The target is human Contactin-associated protein-like 3B, Laminin G-like domain.

Target sequence: VPVTFLSSRSYLALPGNSGEDKVSVTFQFRTWNRAGHLLFGELQRGSGSFVLFLKDGKLKLSLFQAGQSPRNVTAGAGLNDGQWHSVSFSAKWSHMNVVVDDDTAVQPLVAVLIDSGDTYYFGGCLGNSSGSGCKSPLGGFQGCLRLITIGDKAVDPILVQQGALGSFRDLQIDSC

Starting minibinder sequence: GELEELKKAVKEFKQAEREYAALRKRKLAEAKSEEERKKVKLELLGIMLGIILKYIDYLWIDEFDEALKQAQ

All structures and binding outcomes here are computed predictions, with no experimental measurements behind them.

Step 1 introduces G46V in binder helix 2, and the predicted affinity for the target rises. The glycine only grazes target L126 and G127, whereas valine rests against target Y121, which binder L49 now reaches too. Added nonpolar surface around this ring probably outweighs the packing lost at target E42, R45 and G46. G46V is carried forward, and this variant becomes the working design, the best so far.

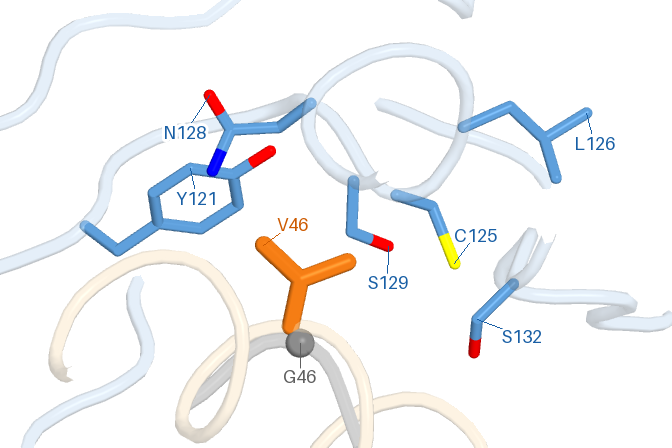
G46V beside target Y121 and L126, with the old side chain in gray, the new one in orange and target residues in blue. Each close-up shows one of several predicted models, with close polar atoms joined by dashes; the description keeps to bonds found in a majority of the models.

In step 2, predicted affinity after L49F, also in helix 2, stands below that of the working design. Leucine lies against target H37, F40 and Y121, but phenylalanine keeps only F40. The rigid ring may fit less well among these aromatic side chains, and a new contact between binder M48 and target S49 does not compensate. The binder keeps L49.

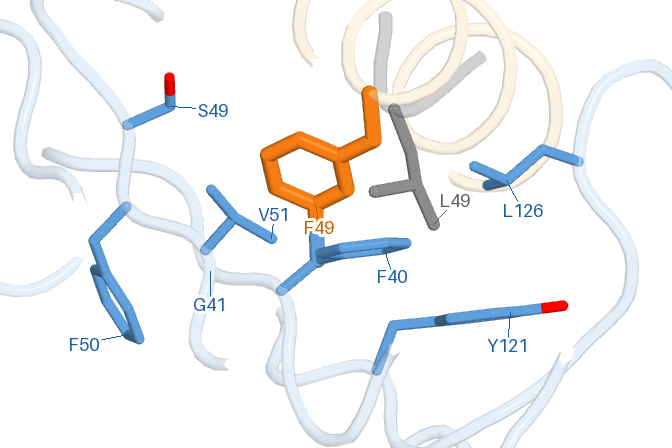
L49F with target F40, V51 and Y121.

Step 3, L68W in helix 3, is predicted to enhance affinity. Leucine has no stable partner in the working design, while tryptophan lies along the target loop at Q68, S69 and P70. Its broad indole plausibly covers surface that leucine cannot reach. Elsewhere, binder F13 gains contact with target F64, and binder L53 parts from target H37 and S136. L68W joins the working design.

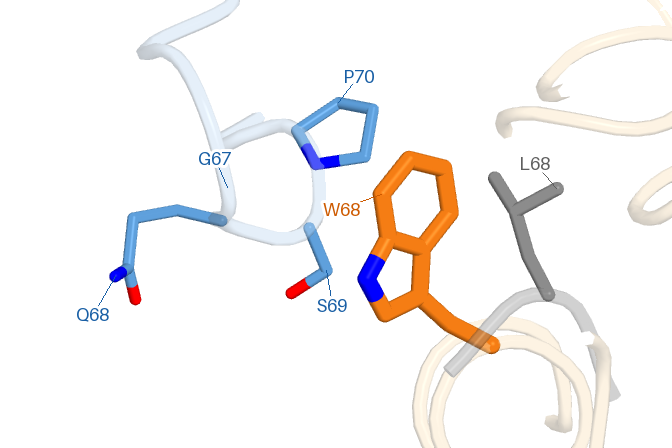
L68W next to target Q68, S69 and P70.

With L42D introduced into helix 2 at step 4, the modelled affinity falls. Leucine leans on target Y121, whereas aspartate finds no lasting partner, and binder V46 also loses that ring. A short, charged side chain is probably a poor substitute within this hydrophobic cluster, even though binder R24 regains target R45 and G46. The mutation is dropped.

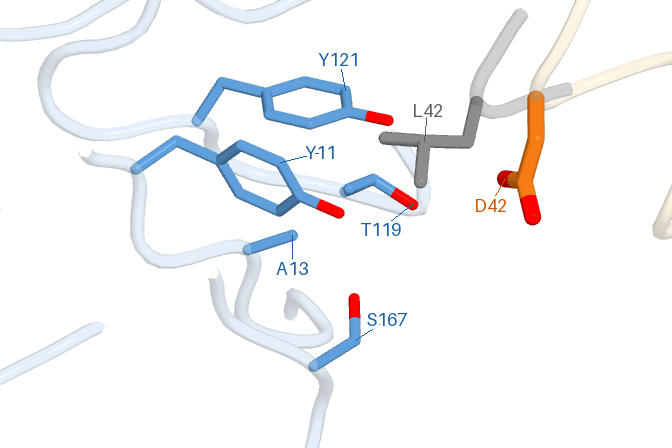
L42D with target A13, T119 and Y121.

In step 5, computed affinity after F64Y in binder helix 3 is about level with that of the working design. Either ring sits against target P70, suggesting that the added hydroxyl matters little. Binder W68 exchanges target P70 for G67, and binder L53 picks up target C125 and S136, with no evident net benefit. The binder retains F64.

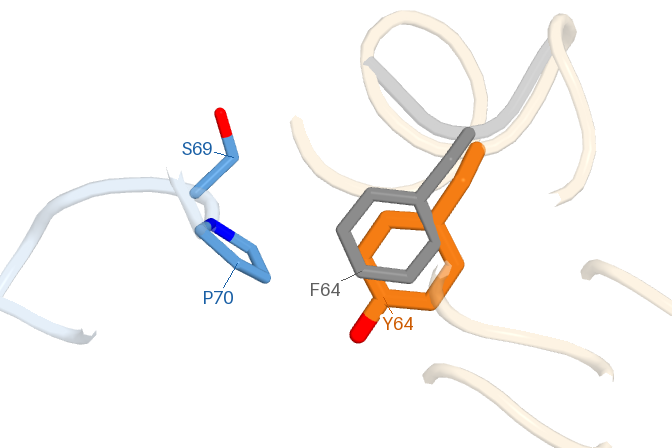
Binder F64Y beside target S69 and P70.

Step 6, I56F in helix 2, appears to diminish the predicted affinity. Isoleucine touches target F53, and phenylalanine preserves that contact while extending to target K55 and L138. The contact gains do not explain the decline, although the larger ring may be awkward to accommodate against the target's strand. The working design keeps I56.

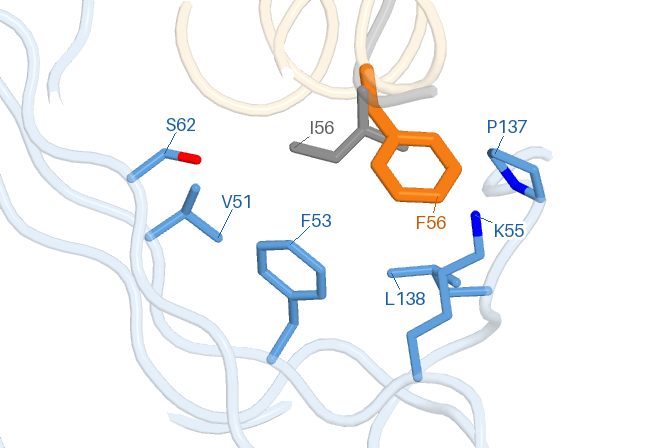
I56F with target F53, K55 and L138.

When step 7 places W68Q in helix 3, the predicted affinity falls sharply. The binder's new glutamine forms a hydrogen bond to target S69 but gives up the tryptophan's packing along target Q68, S69 and P70. This loop seems to reward broad coverage more than a polar link. Renewed contact of binder L53 with target H37 and S136 does not offset the loss, and W68 stays.

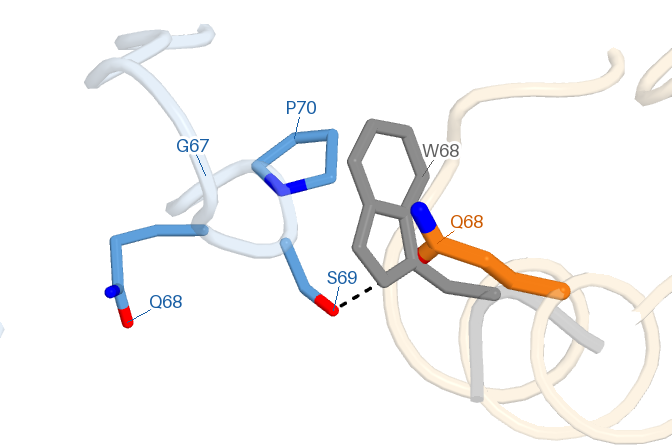
Binder W68Q alongside the target loop from G67 to P70.

At step 8, modelled affinity after L59V in helix 2 stands above that of the working design. Valine preserves the leucine's contact with target F64 and its backbone hydrogen bond to target N72, and adds target P70. Farther away, binder L49 reaches target C125 and C134, and binder R24 meets target G46. The shorter side chain may let the helix settle more snugly. L59V is carried forward.

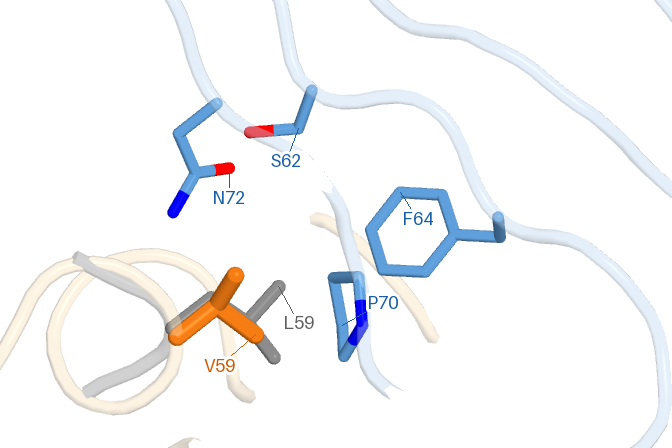
L59V among target F64, P70 and N72.

Step 9, L53K in helix 2, is expected to weaken binding. Leucine contacts target H37 and S136, whereas lysine keeps S136 and trades H37 for L138 without forming a salt bridge. Binder L49 also loses target C125 and C134, and binder I52 loses target V51. An unpaired charge and looser neighboring packing could both contribute. The mutation is set aside.

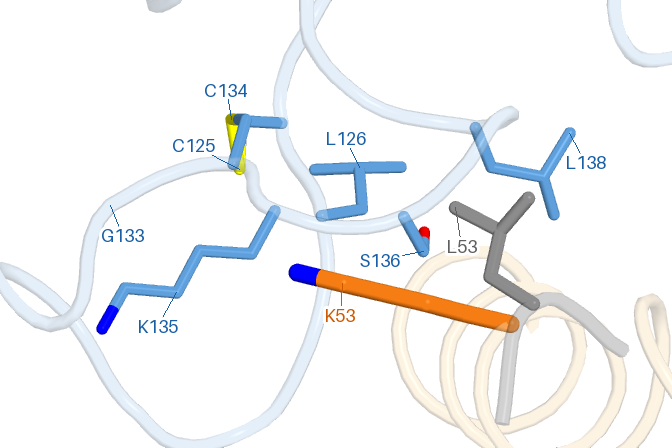
L53K near target C134, S136 and L138.

With L45Y in helix 2 at step 10, the computed affinity declines. Leucine nestles against target F40, T119 and Y121, while tyrosine reaches L126 in place of T119. Binder V46 and L49 both lose target Y121, so the bulkier ring appears to keep its own contact there at its neighbors' expense. The binder retains L45.

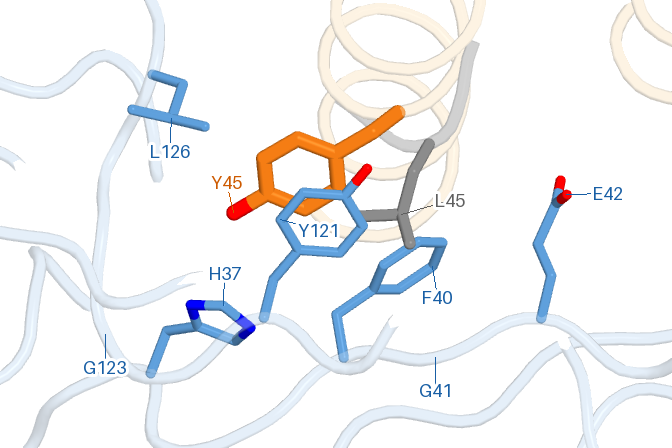
L45Y with target F40, Y121 and L126.

In step 11, predicted affinity after I52M in helix 2 lies far below that of the working design. Both side chains touch target V51 and F64, and the only contact lost is between binder L49 and target C125. That hardly accounts for so large a drop, though compact, branched isoleucine may suit this strand surface better than a long, flexible chain. I52 remains in the binder.

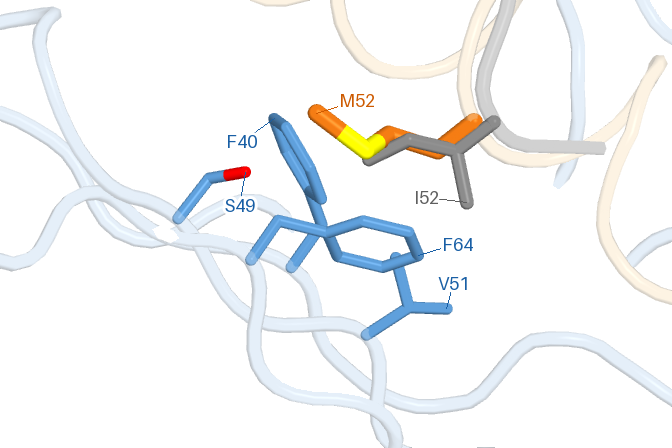
I52M facing target V51 and F64.

Step 12, W60F in helix 2, seems to reduce the modelled affinity. Tryptophan spreads over target F53, K60, N72 and V73 and forms a hydrogen bond to target S62. Phenylalanine, smaller and lacking the indole NH, loses both V73 and the hydrogen bond. Either loss could matter, and this mutation does not separate them. The working design is unchanged.

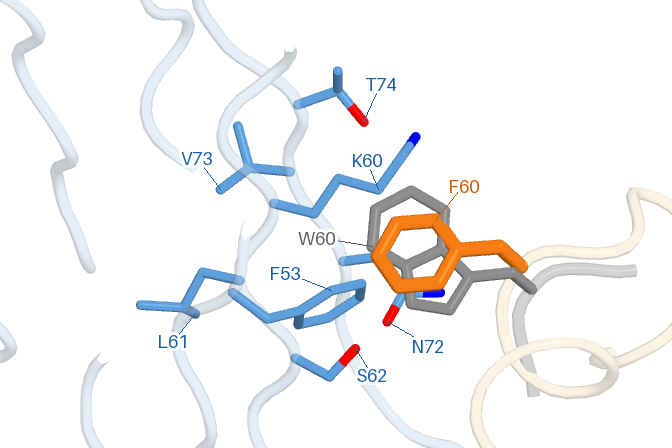
W60F with target F53, K60, S62, N72 and V73.

Once step 13 introduces W68M in helix 3, the predicted affinity drops. Methionine makes no persistent contact, whereas tryptophan covers target Q68, S69 and P70. Together with the leucine and glutamine variants, this suggests that the loop favors a large, flat ring and that hydrophobicity alone is insufficient. The binder keeps W68.

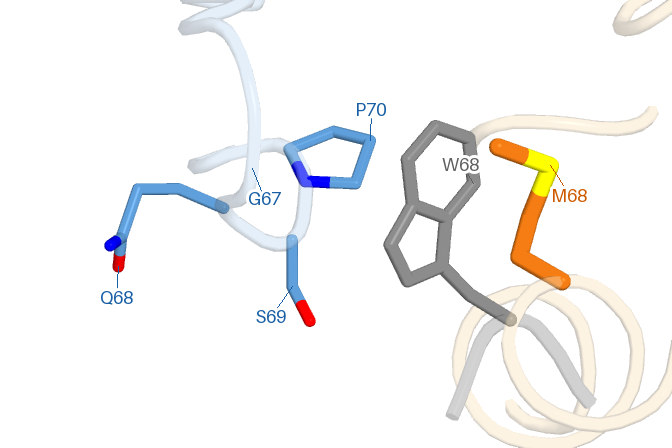
W68M beside target Q68, S69 and P70.

At step 14, computed affinity after W60N in helix 2 stands far below that of the working design. Asparagine forms a hydrogen bond to the backbone of target N72, but the indole's packing and its bond to target S62 disappear, and the binder shifts on the target. Binder D65 gains a salt bridge to target R71, while binder L45 loses target Y121 and binder L49 loses target C125 and C134. Given the milder decline with phenylalanine, an aromatic ring here probably helps seat the whole helix. The mutation is discarded.

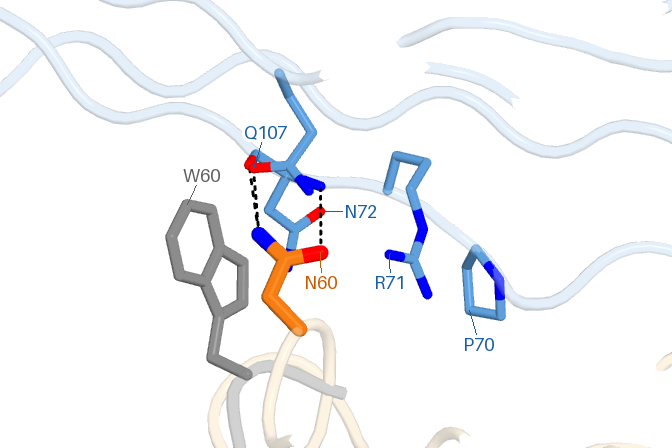
W60N near target P70, R71 and N72, with the old binder superimposed on the new pose.

Step 15, I56M in helix 2, is predicted to diminish affinity. Methionine touches target F53 as isoleucine does, but binder V46 moves from target Y121 to L126, binder L49 loses target C125, and binder I52 loses target V51. Since phenylalanine also fares worse, the compact shape of isoleucine may matter more here than reach. I56 is retained.

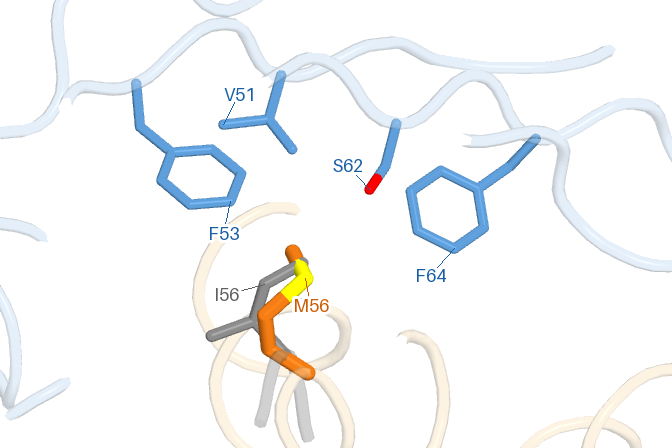
I56M with target V51, F53 and S62.

With I52R introduced into helix 2 at step 16, the modelled affinity decreases. Arginine maintains the isoleucine's contacts with target V51 and F64 and adds a hydrogen bond to target S49. However, binder Y20 loses its hydrogen bond to target E42, and packing at target G46 and C125 is lost too. As with methionine, a longer chain seems to fit poorly, although the contacts do not show why arginine costs less. The working design keeps I52.

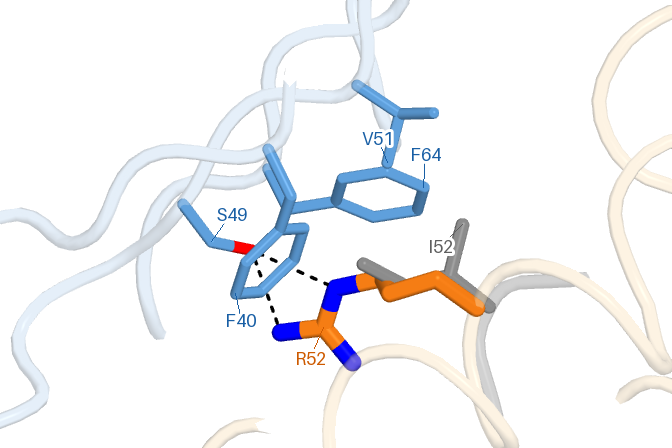
I52R beside target S49, V51 and F64.

In step 17, predicted affinity after F64V in binder helix 3 is far below that of the working design. Phenylalanine rests on target P70, but valine holds no consistent contact, and binder L49 separates from target C125 and C134. Aromatic rings often pair well with proline, which could explain why tyrosine is tolerated here and valine is not. The mutation is not kept.

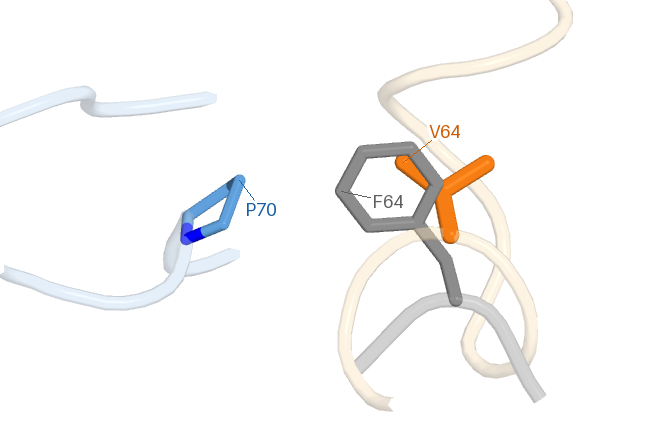
Binder F64V with target P70.

Step 18, F13W in helix 1, appears to lower the computed affinity. Both rings meet target F64, so the extra bulk brings no new partner. Meanwhile, binder R24, I52 and W68 lose contact with target G46, V51 and P70, respectively, perhaps because the indole disturbs how the helices sit together. The binder retains F13.

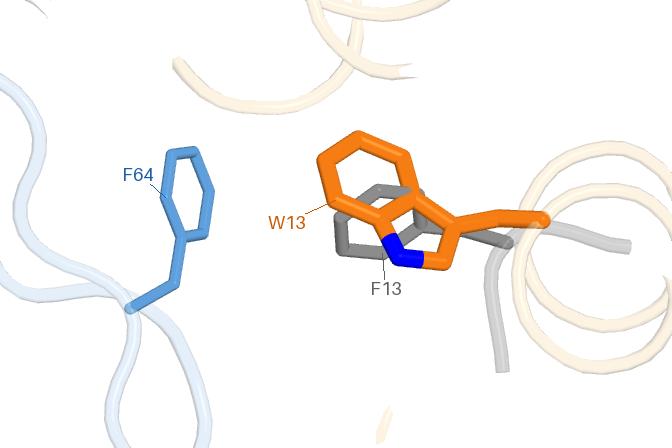
F13W next to target F64.

The best design overall is the one from step 8, combining G46V, L59V and L68W, and its predicted affinity is far above that of the starting design.

Final sequence: GELEELKKAVKEFKQAEREYAALRKRKLAEAKSEEERKKVKLELLVIMLGIILKYIDYVWIDEFDEAWKQAQ

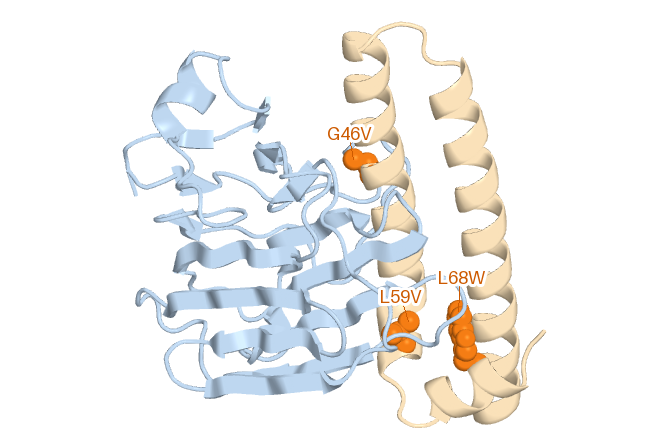
The whole final complex, with the target in pale blue, the binder in pale orange and the side chains that differ from the start as orange spheres.

The predictions favor a binder that lays a closely fitted hydrophobic helix across the target's strands. Aliphatic side chains at binder L42, L45, V46 and L49 surround target Y121, with L45 and L49 also covering target F40. Compact, β-branched residues are preferred at binder I52, I56 and V59, over the surface formed by target V51, F53, F64 and P70, while binder L53 meets target H37 and S136.

Aromatic residues are favored elsewhere. Binder W60 combines broad packing with a hydrogen bond to target S62, binder W68 covers the target loop from Q68 to P70, and either phenylalanine or tyrosine serves at binder position 64. Phenylalanine is preferred to tryptophan at binder position 13. Polar links from binder Y20 and R24 to target E42, binder K41 to target D118, binder D57 to target K55 and binder D65 to target S69 complete the modelled interface, although no mutation tests them directly.

The predictions disfavor charge at binder positions 42, 52 and 53, aromatic bulk at 45, 49 and 56, flexible methionine at 52 and 56, and smaller replacements for the rings at 60, 64 and 68. They favor preserving the fit of neighboring side chains over gaining an isolated contact or hydrogen bond.